The target is the extradiol ring-cleavage dioxygenase LigAB LigA subunit domain-containing protein from Actinomycetes.

Target sequence: MNLALDQVIRQVVRDPEFRSFAEEAGQQAAARAGVSPAELAAVLEGDLVTLHRGGAHPLLIMQLAGALGIDPMRRFDAEPRAHDVTEER

Starting nanobody, numbered sequentially along the chain: QWQLVESGGGLVQAGGSLRLSCTASGFTVSNYWIGWYRQTAGNEREWVAFINIGGNTKYADSVKGRFTISRDNAKNTVYLQMNSLKPEDTAVYYCATLRLSWEYVAYYWGQGTPVTVSS

All structures and binding outcomes here are computed predictions, not measurements.

Q: Is the Ser101Met variant a poorer binder than the starting design, which is the first baseline?

A: No, it is predicted to be about equivalent, so the baseline stays. This CDR3 position hydrogen-bonds to target His52 through its backbone. Methionine keeps that bond and adds no contact, which suggests the side chain matters little.

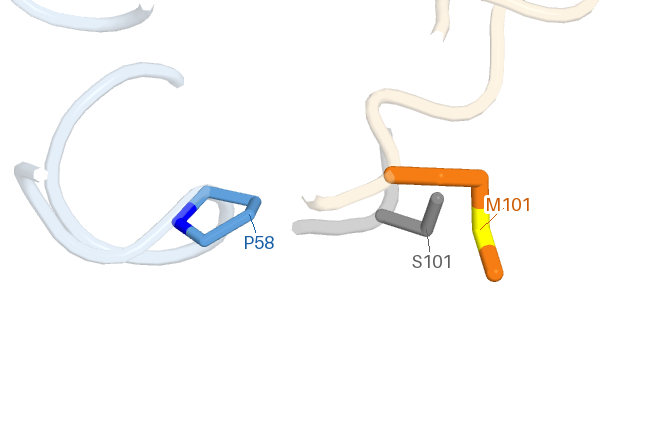
Ser101Met near target Pro58, with the old side chain in gray, the new in orange and the target in blue. In every panel, a dashed line is a polar contact in that particular model; a bond that most other predictions lack is treated as absent in the text.

Q: In which direction does Trp102Tyr shift affinity?

A: Sharply upward in the prediction, and this becomes the baseline. In CDR3, tyrosine keeps tryptophan's packing against target Met1, His57 and Pro58 and its backbone bond to His52, while giving up Ala56. A smaller ring may fit better, but the contacts do not explain so large a gain.

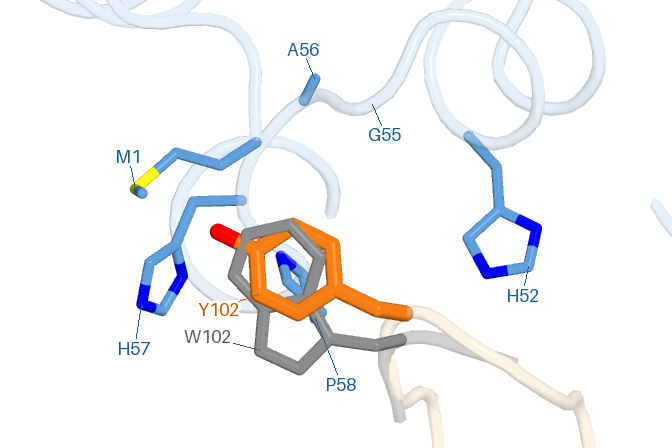
Trp102Tyr with target Met1, His52, Ala56, His57 and Pro58.

Q: Does Tyr107Ile reduce affinity?

A: Yes, predicted affinity falls, and the mutation is dropped. The CDR3 tyrosine rests on target loop residues Met73, Phe76 and Asp77 and hydrogen-bonds to the backbone of Phe76 and Asp77. Isoleucine retains only Met73. In this baseline, a new bond from binder Lys58 to the target's Gly69 backbone apparently cannot compensate.

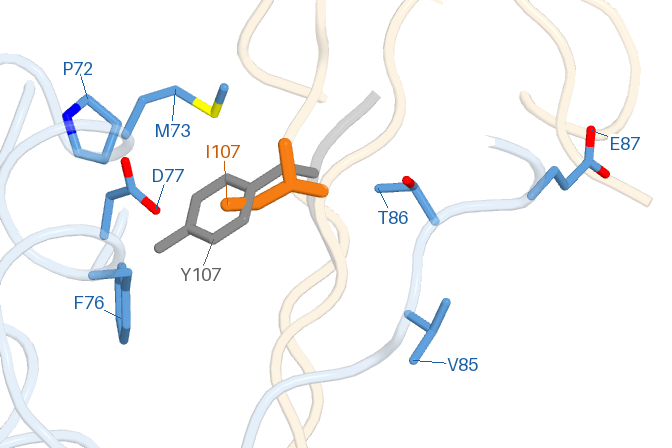
Tyr107Ile with target Met73, Phe76 and Asp77.

Q: Does Phe50Leu help or hurt?

A: It hurts predicted binding, so phenylalanine stays. Its CDR2 ring lies against target Gly66 and Gly69, whereas leucine finds no lasting contact. Glycines leave the backbone exposed, and a broad, flat ring probably covers it better.

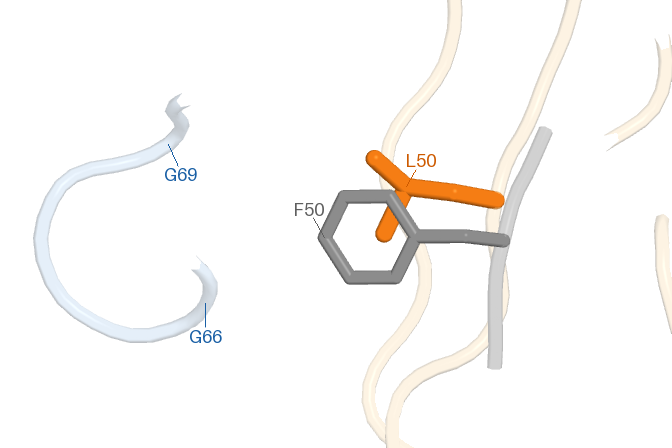
Phe50Leu with target Gly66 and Gly69.

Q: Would Leu98Ile disrupt binding?

A: Yes, modelled binding weakens, and leucine is retained. This CDR3 residue nestles against target Met62, Pro72, Met73 and Phe76. Isoleucine loses Pro72 and Met73, and the binder shifts position. Both side chains are hydrophobic, so the cost may lie in how this particular shape fits.

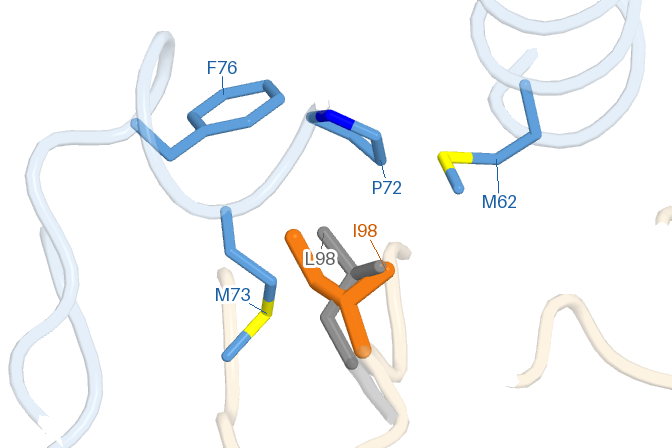
Leu98Ile with target Met62, Pro72, Met73 and Phe76.

Q: Is the Thr97Phe+Tyr104Leu variant a poorer binder than the baseline?

A: Yes, it is predicted to be far poorer and is discarded. Both CDR3 positions are peripheral: 97 grazes target Met73 either way, while 104 still brushes His52 but leaves His83. Binder Leu98 loses its packing on target Met73, and binder Tyr107 gains a bond to that residue's backbone. The lost packing may matter, but neither mutation can be blamed alone.

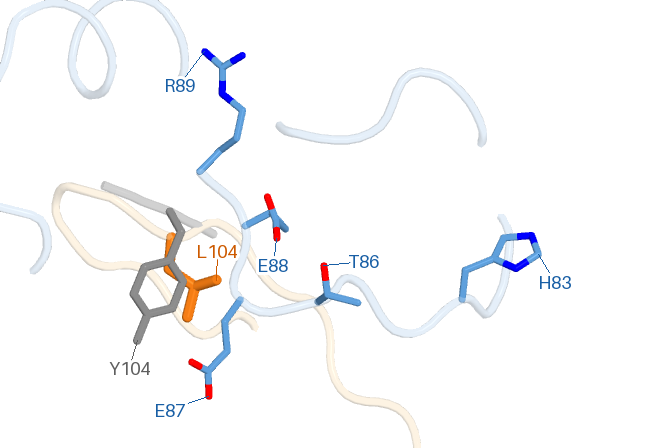
Tyr104Leu with target His83, Thr86 and Glu87.

Q: Which way does Leu100Phe move affinity?

A: Steeply downward in the prediction, so leucine stays. Either residue at this CDR3 position meets target His52, Pro58, Ile61, Met62 and Phe76, a mostly helical, hydrophobic patch. With phenylalanine, however, binder Leu98 and Tyr107 lose contact with target Phe76, suggesting that the larger ring crowds its neighbours.

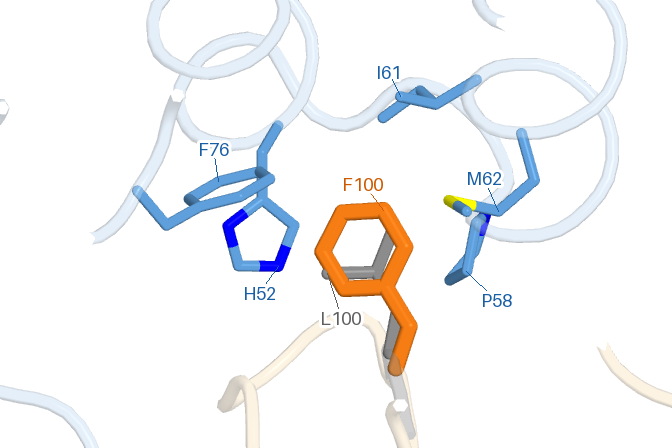
Leu100Phe with target His52, Pro58, Ile61, Met62 and Phe76.

Q: Does Asn52Tyr reduce affinity?

A: No, it raises predicted affinity and joins the baseline. The CDR2 asparagine hydrogen-bonds to the target's Met62 backbone; tyrosine instead covers Ala65, Gly66 and Gly69 and bonds to the Ile70 backbone. The binder repositions, its Phe50 meeting target Asp71 and its Asn56 and Lys58 bonding to the backbone of target Gly66 and Gly69, respectively. A ring with a polar tip seems to suit this exposed stretch.

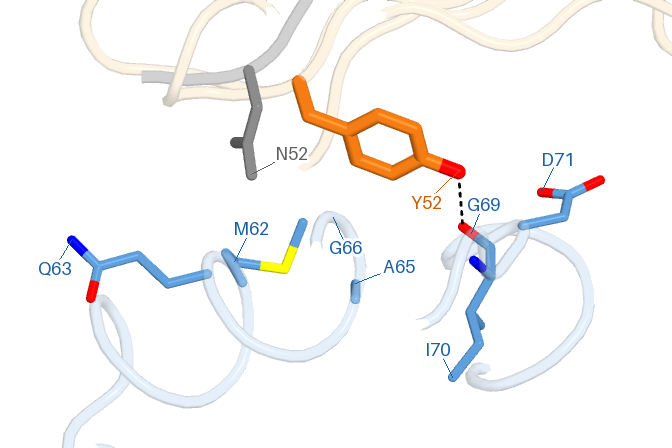
Asn52Tyr with target Met62, Ala65, Gly66, Gly69 and Ile70.

Q: Does Val105Tyr help or hurt?

A: Neither, by the prediction, so valine remains. In CDR3, tyrosine keeps valine's contact with target Phe76 and adds packing on Asp77 and a bond to its backbone. Meanwhile, binder Tyr104 leaves target Thr86. Added contacts need not bring a net gain.

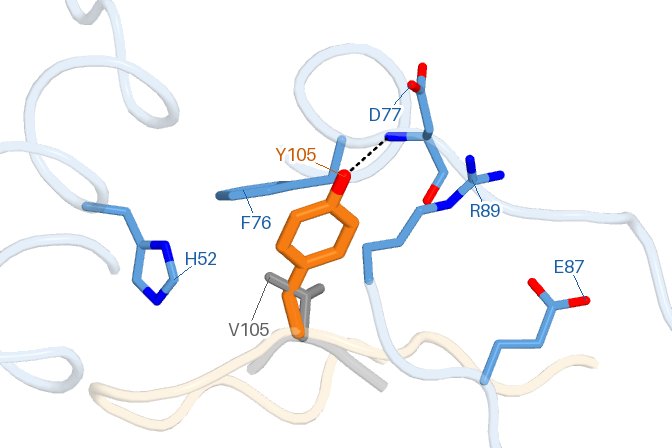
Val105Tyr with target Phe76 and Asp77.

Q: Would Tyr108Ile disrupt binding?

A: Yes, computed binding weakens, and the mutation is set aside. The CDR3 tyrosine only skims target Met73, isoleucine has no stable contact, and binder Tyr104 loses target Thr86. These small changes do not clearly explain the result.

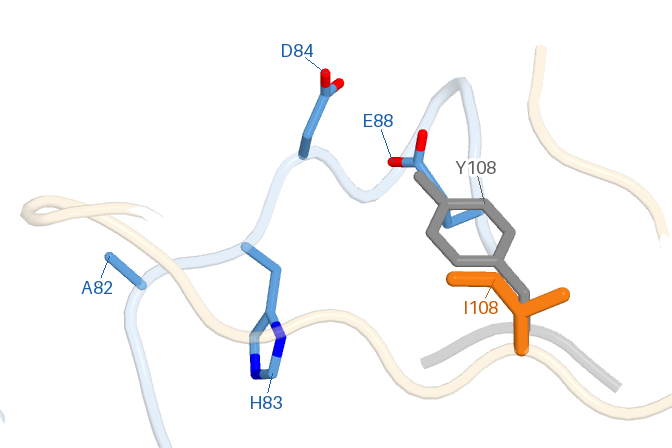
Tyr108Ile with target Ala82, His83, Asp84 and Glu88.

Q: Is the Leu98Val variant a poorer binder than the baseline?

A: No, it is predicted to be comparable, and leucine stays. Valine keeps target Pro72 but trades Met62 and Phe76 for Met73. Binder Arg45 nears the like-charged target Arg89, and binder Tyr104 leaves target Thr86. Valine branches as isoleucine does, so branching alone cannot explain the earlier loss, which occurs on a different baseline.

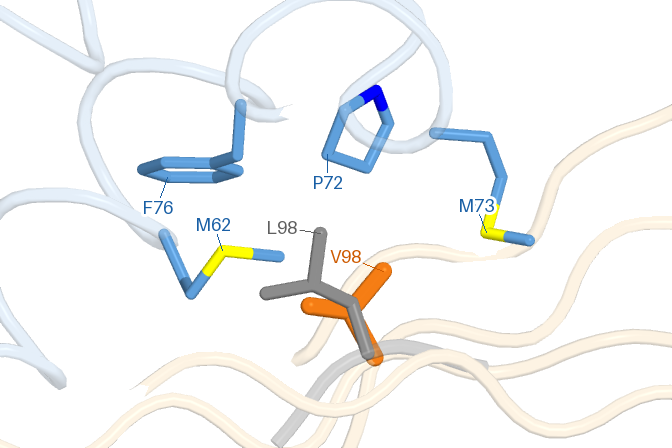
Leu98Val with target Met62, Pro72, Met73 and Phe76.

Q: In which direction does Tyr107Ile shift affinity on the present baseline?

A: Neither; predicted affinity is about unchanged, and tyrosine stays. Here tyrosine touches target Met73, Phe76 and Glu87 and bonds to the Phe76 backbone. Isoleucine touches Met73 and Asp77 without that bond, and binder Tyr104 loses target Thr86. The repositioning that comes with Asn52Tyr may make the binder less reliant on Tyr107.

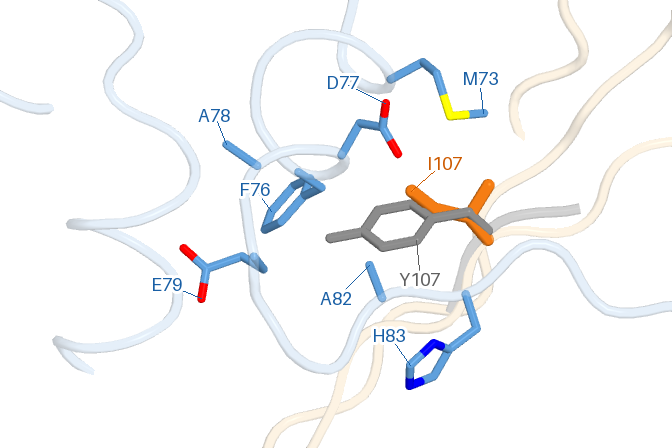
Tyr107Ile with target Met73, Phe76, Asp77 and Ala78.

Q: Does Trp33Phe+Arg99Tyr reduce affinity?

A: No, predicted affinity rises, and both mutations are carried forward. In CDR1, phenylalanine keeps target Pro72 and Met73 but releases Met62. Position 99 in CDR3 has no persistent target contact before or after. Binder Ala96 gains target Met73, while binder Tyr104 loses target Thr86. The loops may settle better around Met73, but the mutations' shares cannot be separated.

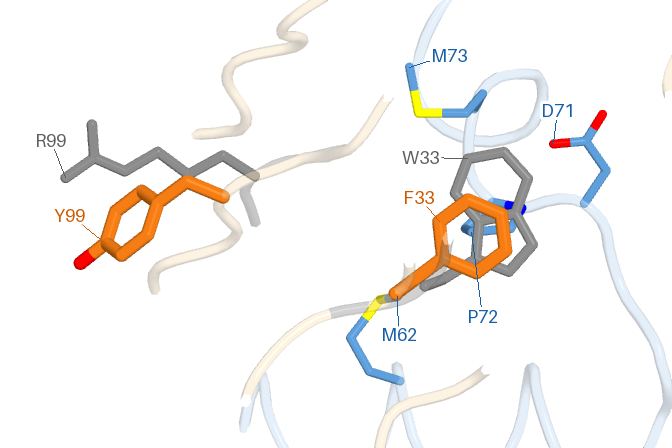
Trp33Phe+Arg99Tyr with target Met62, Asp71, Pro72 and Met73.

Q: Does Tyr52Asn help or hurt?

A: It hurts predicted binding, so tyrosine is kept. Asparagine touches only target Gly66, giving up Ala65, Gly69, Ile70 and the bond to the Ile70 backbone. Binder Phe50 picks up target Gly69, apparently too little to replace the tyrosine's coverage.

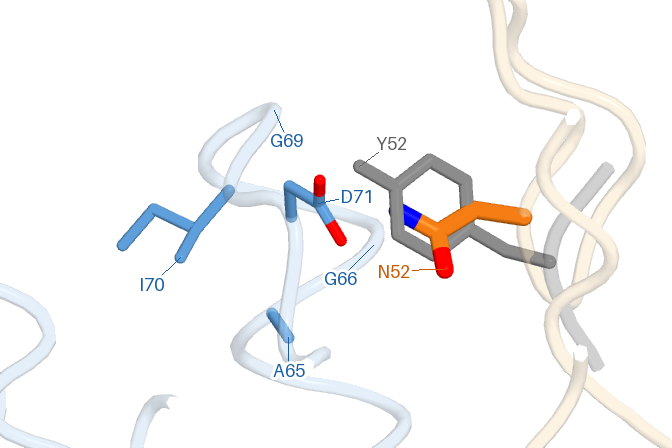
Tyr52Asn with target Ala65, Gly66, Gly69 and Ile70.

Q: Would Asn56Val disrupt binding?

A: No, modelled binding looks undisturbed, and the baseline stands. The CDR2 asparagine hydrogen-bonds to the target's Gly66 backbone, which valine merely approaches. That bond seems dispensable, perhaps because water can replace it.

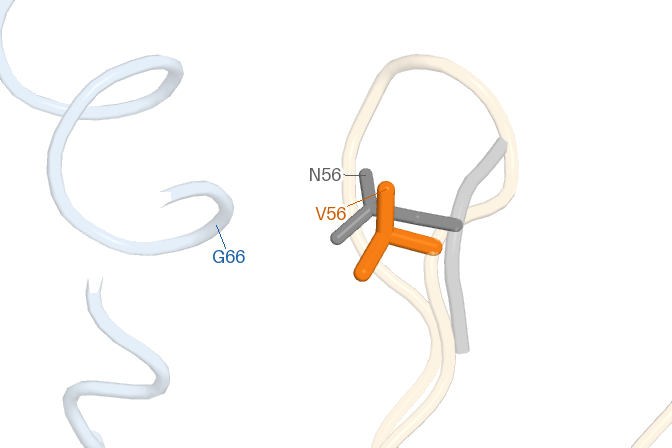
Asn56Val with target Gly66.

Q: Is the Tyr52Asn+Tyr107Ala variant a poorer binder than the baseline?

A: Yes, it is predicted to be poorer, and both tyrosines stay. Binder position 52 again retains only target Gly66. Alanine at 107 touches target Met73 and Ala78, losing Asp77 and the bonds to the Phe76 and Asp77 backbone, and the binder shifts. Tyr52Asn is unfavorable by itself, so alanine's part is uncertain.

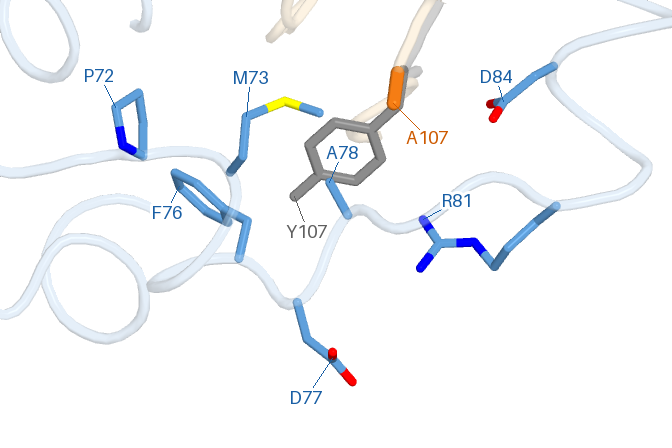
Tyr107Ala with target Met73, Phe76, Asp77 and Ala78.

Q: Which way does Tyr104Asn move affinity?

A: Neither way; predicted affinity is much the same, and the baseline holds. The CDR3 tyrosine only brushes target His52, and asparagine is similarly loose against His52 and Arg81, so there is probably little to lose.

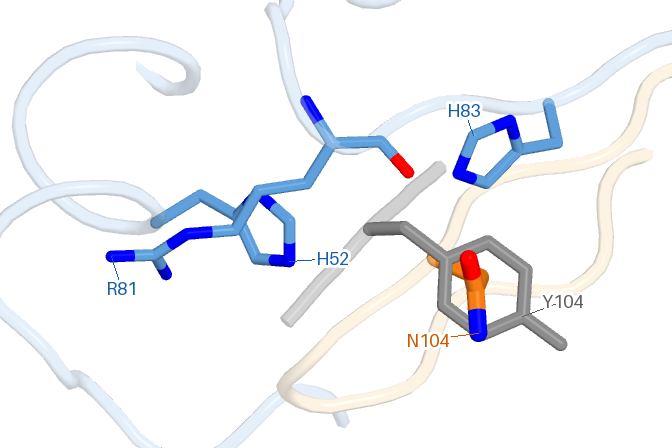
Tyr104Asn with target His52, Arg81 and His83.

The best design carries Trp33Phe+Asn52Tyr+Arg99Tyr+Trp102Tyr. It is predicted to bind far better than the start, with a confidently modelled interface.

Final sequence: QWQLVESGGGLVQAGGSLRLSCTASGFTVSNYFIGWYRQTAGNEREWVAFIYIGGNTKYADSVKGRFTISRDNAKNTVYLQMNSLKPEDTAVYYCATLYLSYEYVAYYWGQGTPVTVSS

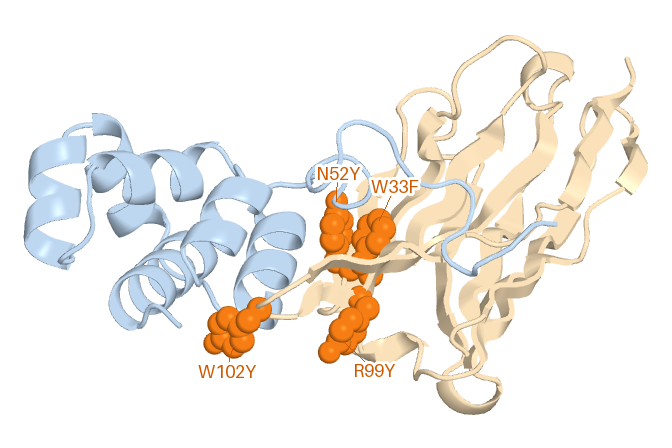
The final complex, with the target in pale blue, the binder in pale orange and side chains that differ from the start as orange spheres.

The predictions favor a binder that covers the target's hydrophobic surface around Pro58, Met62, Pro72, Met73 and Phe76 with closely fitting side chains. In the binder, that means leucine at 100, leucine at 98 (valine is tolerated where tried) and tyrosine over tryptophan at 102. Phe33 and Tyr99 are supported only as a pair.

Along the target's exposed backbone from Ala65 to Asp71, the predictions favor aromatic rings: binder Phe50, and Tyr52 with its hydrogen bond. Binder positions 56, 101, 104 and 105 tolerate the single mutations tried, while the value of Tyr107 depends on the baseline. The changes to avoid are phenylalanine at 100, isoleucine at 98 or 108, leucine at 50, asparagine at 52, and Thr97Phe+Tyr104Leu together.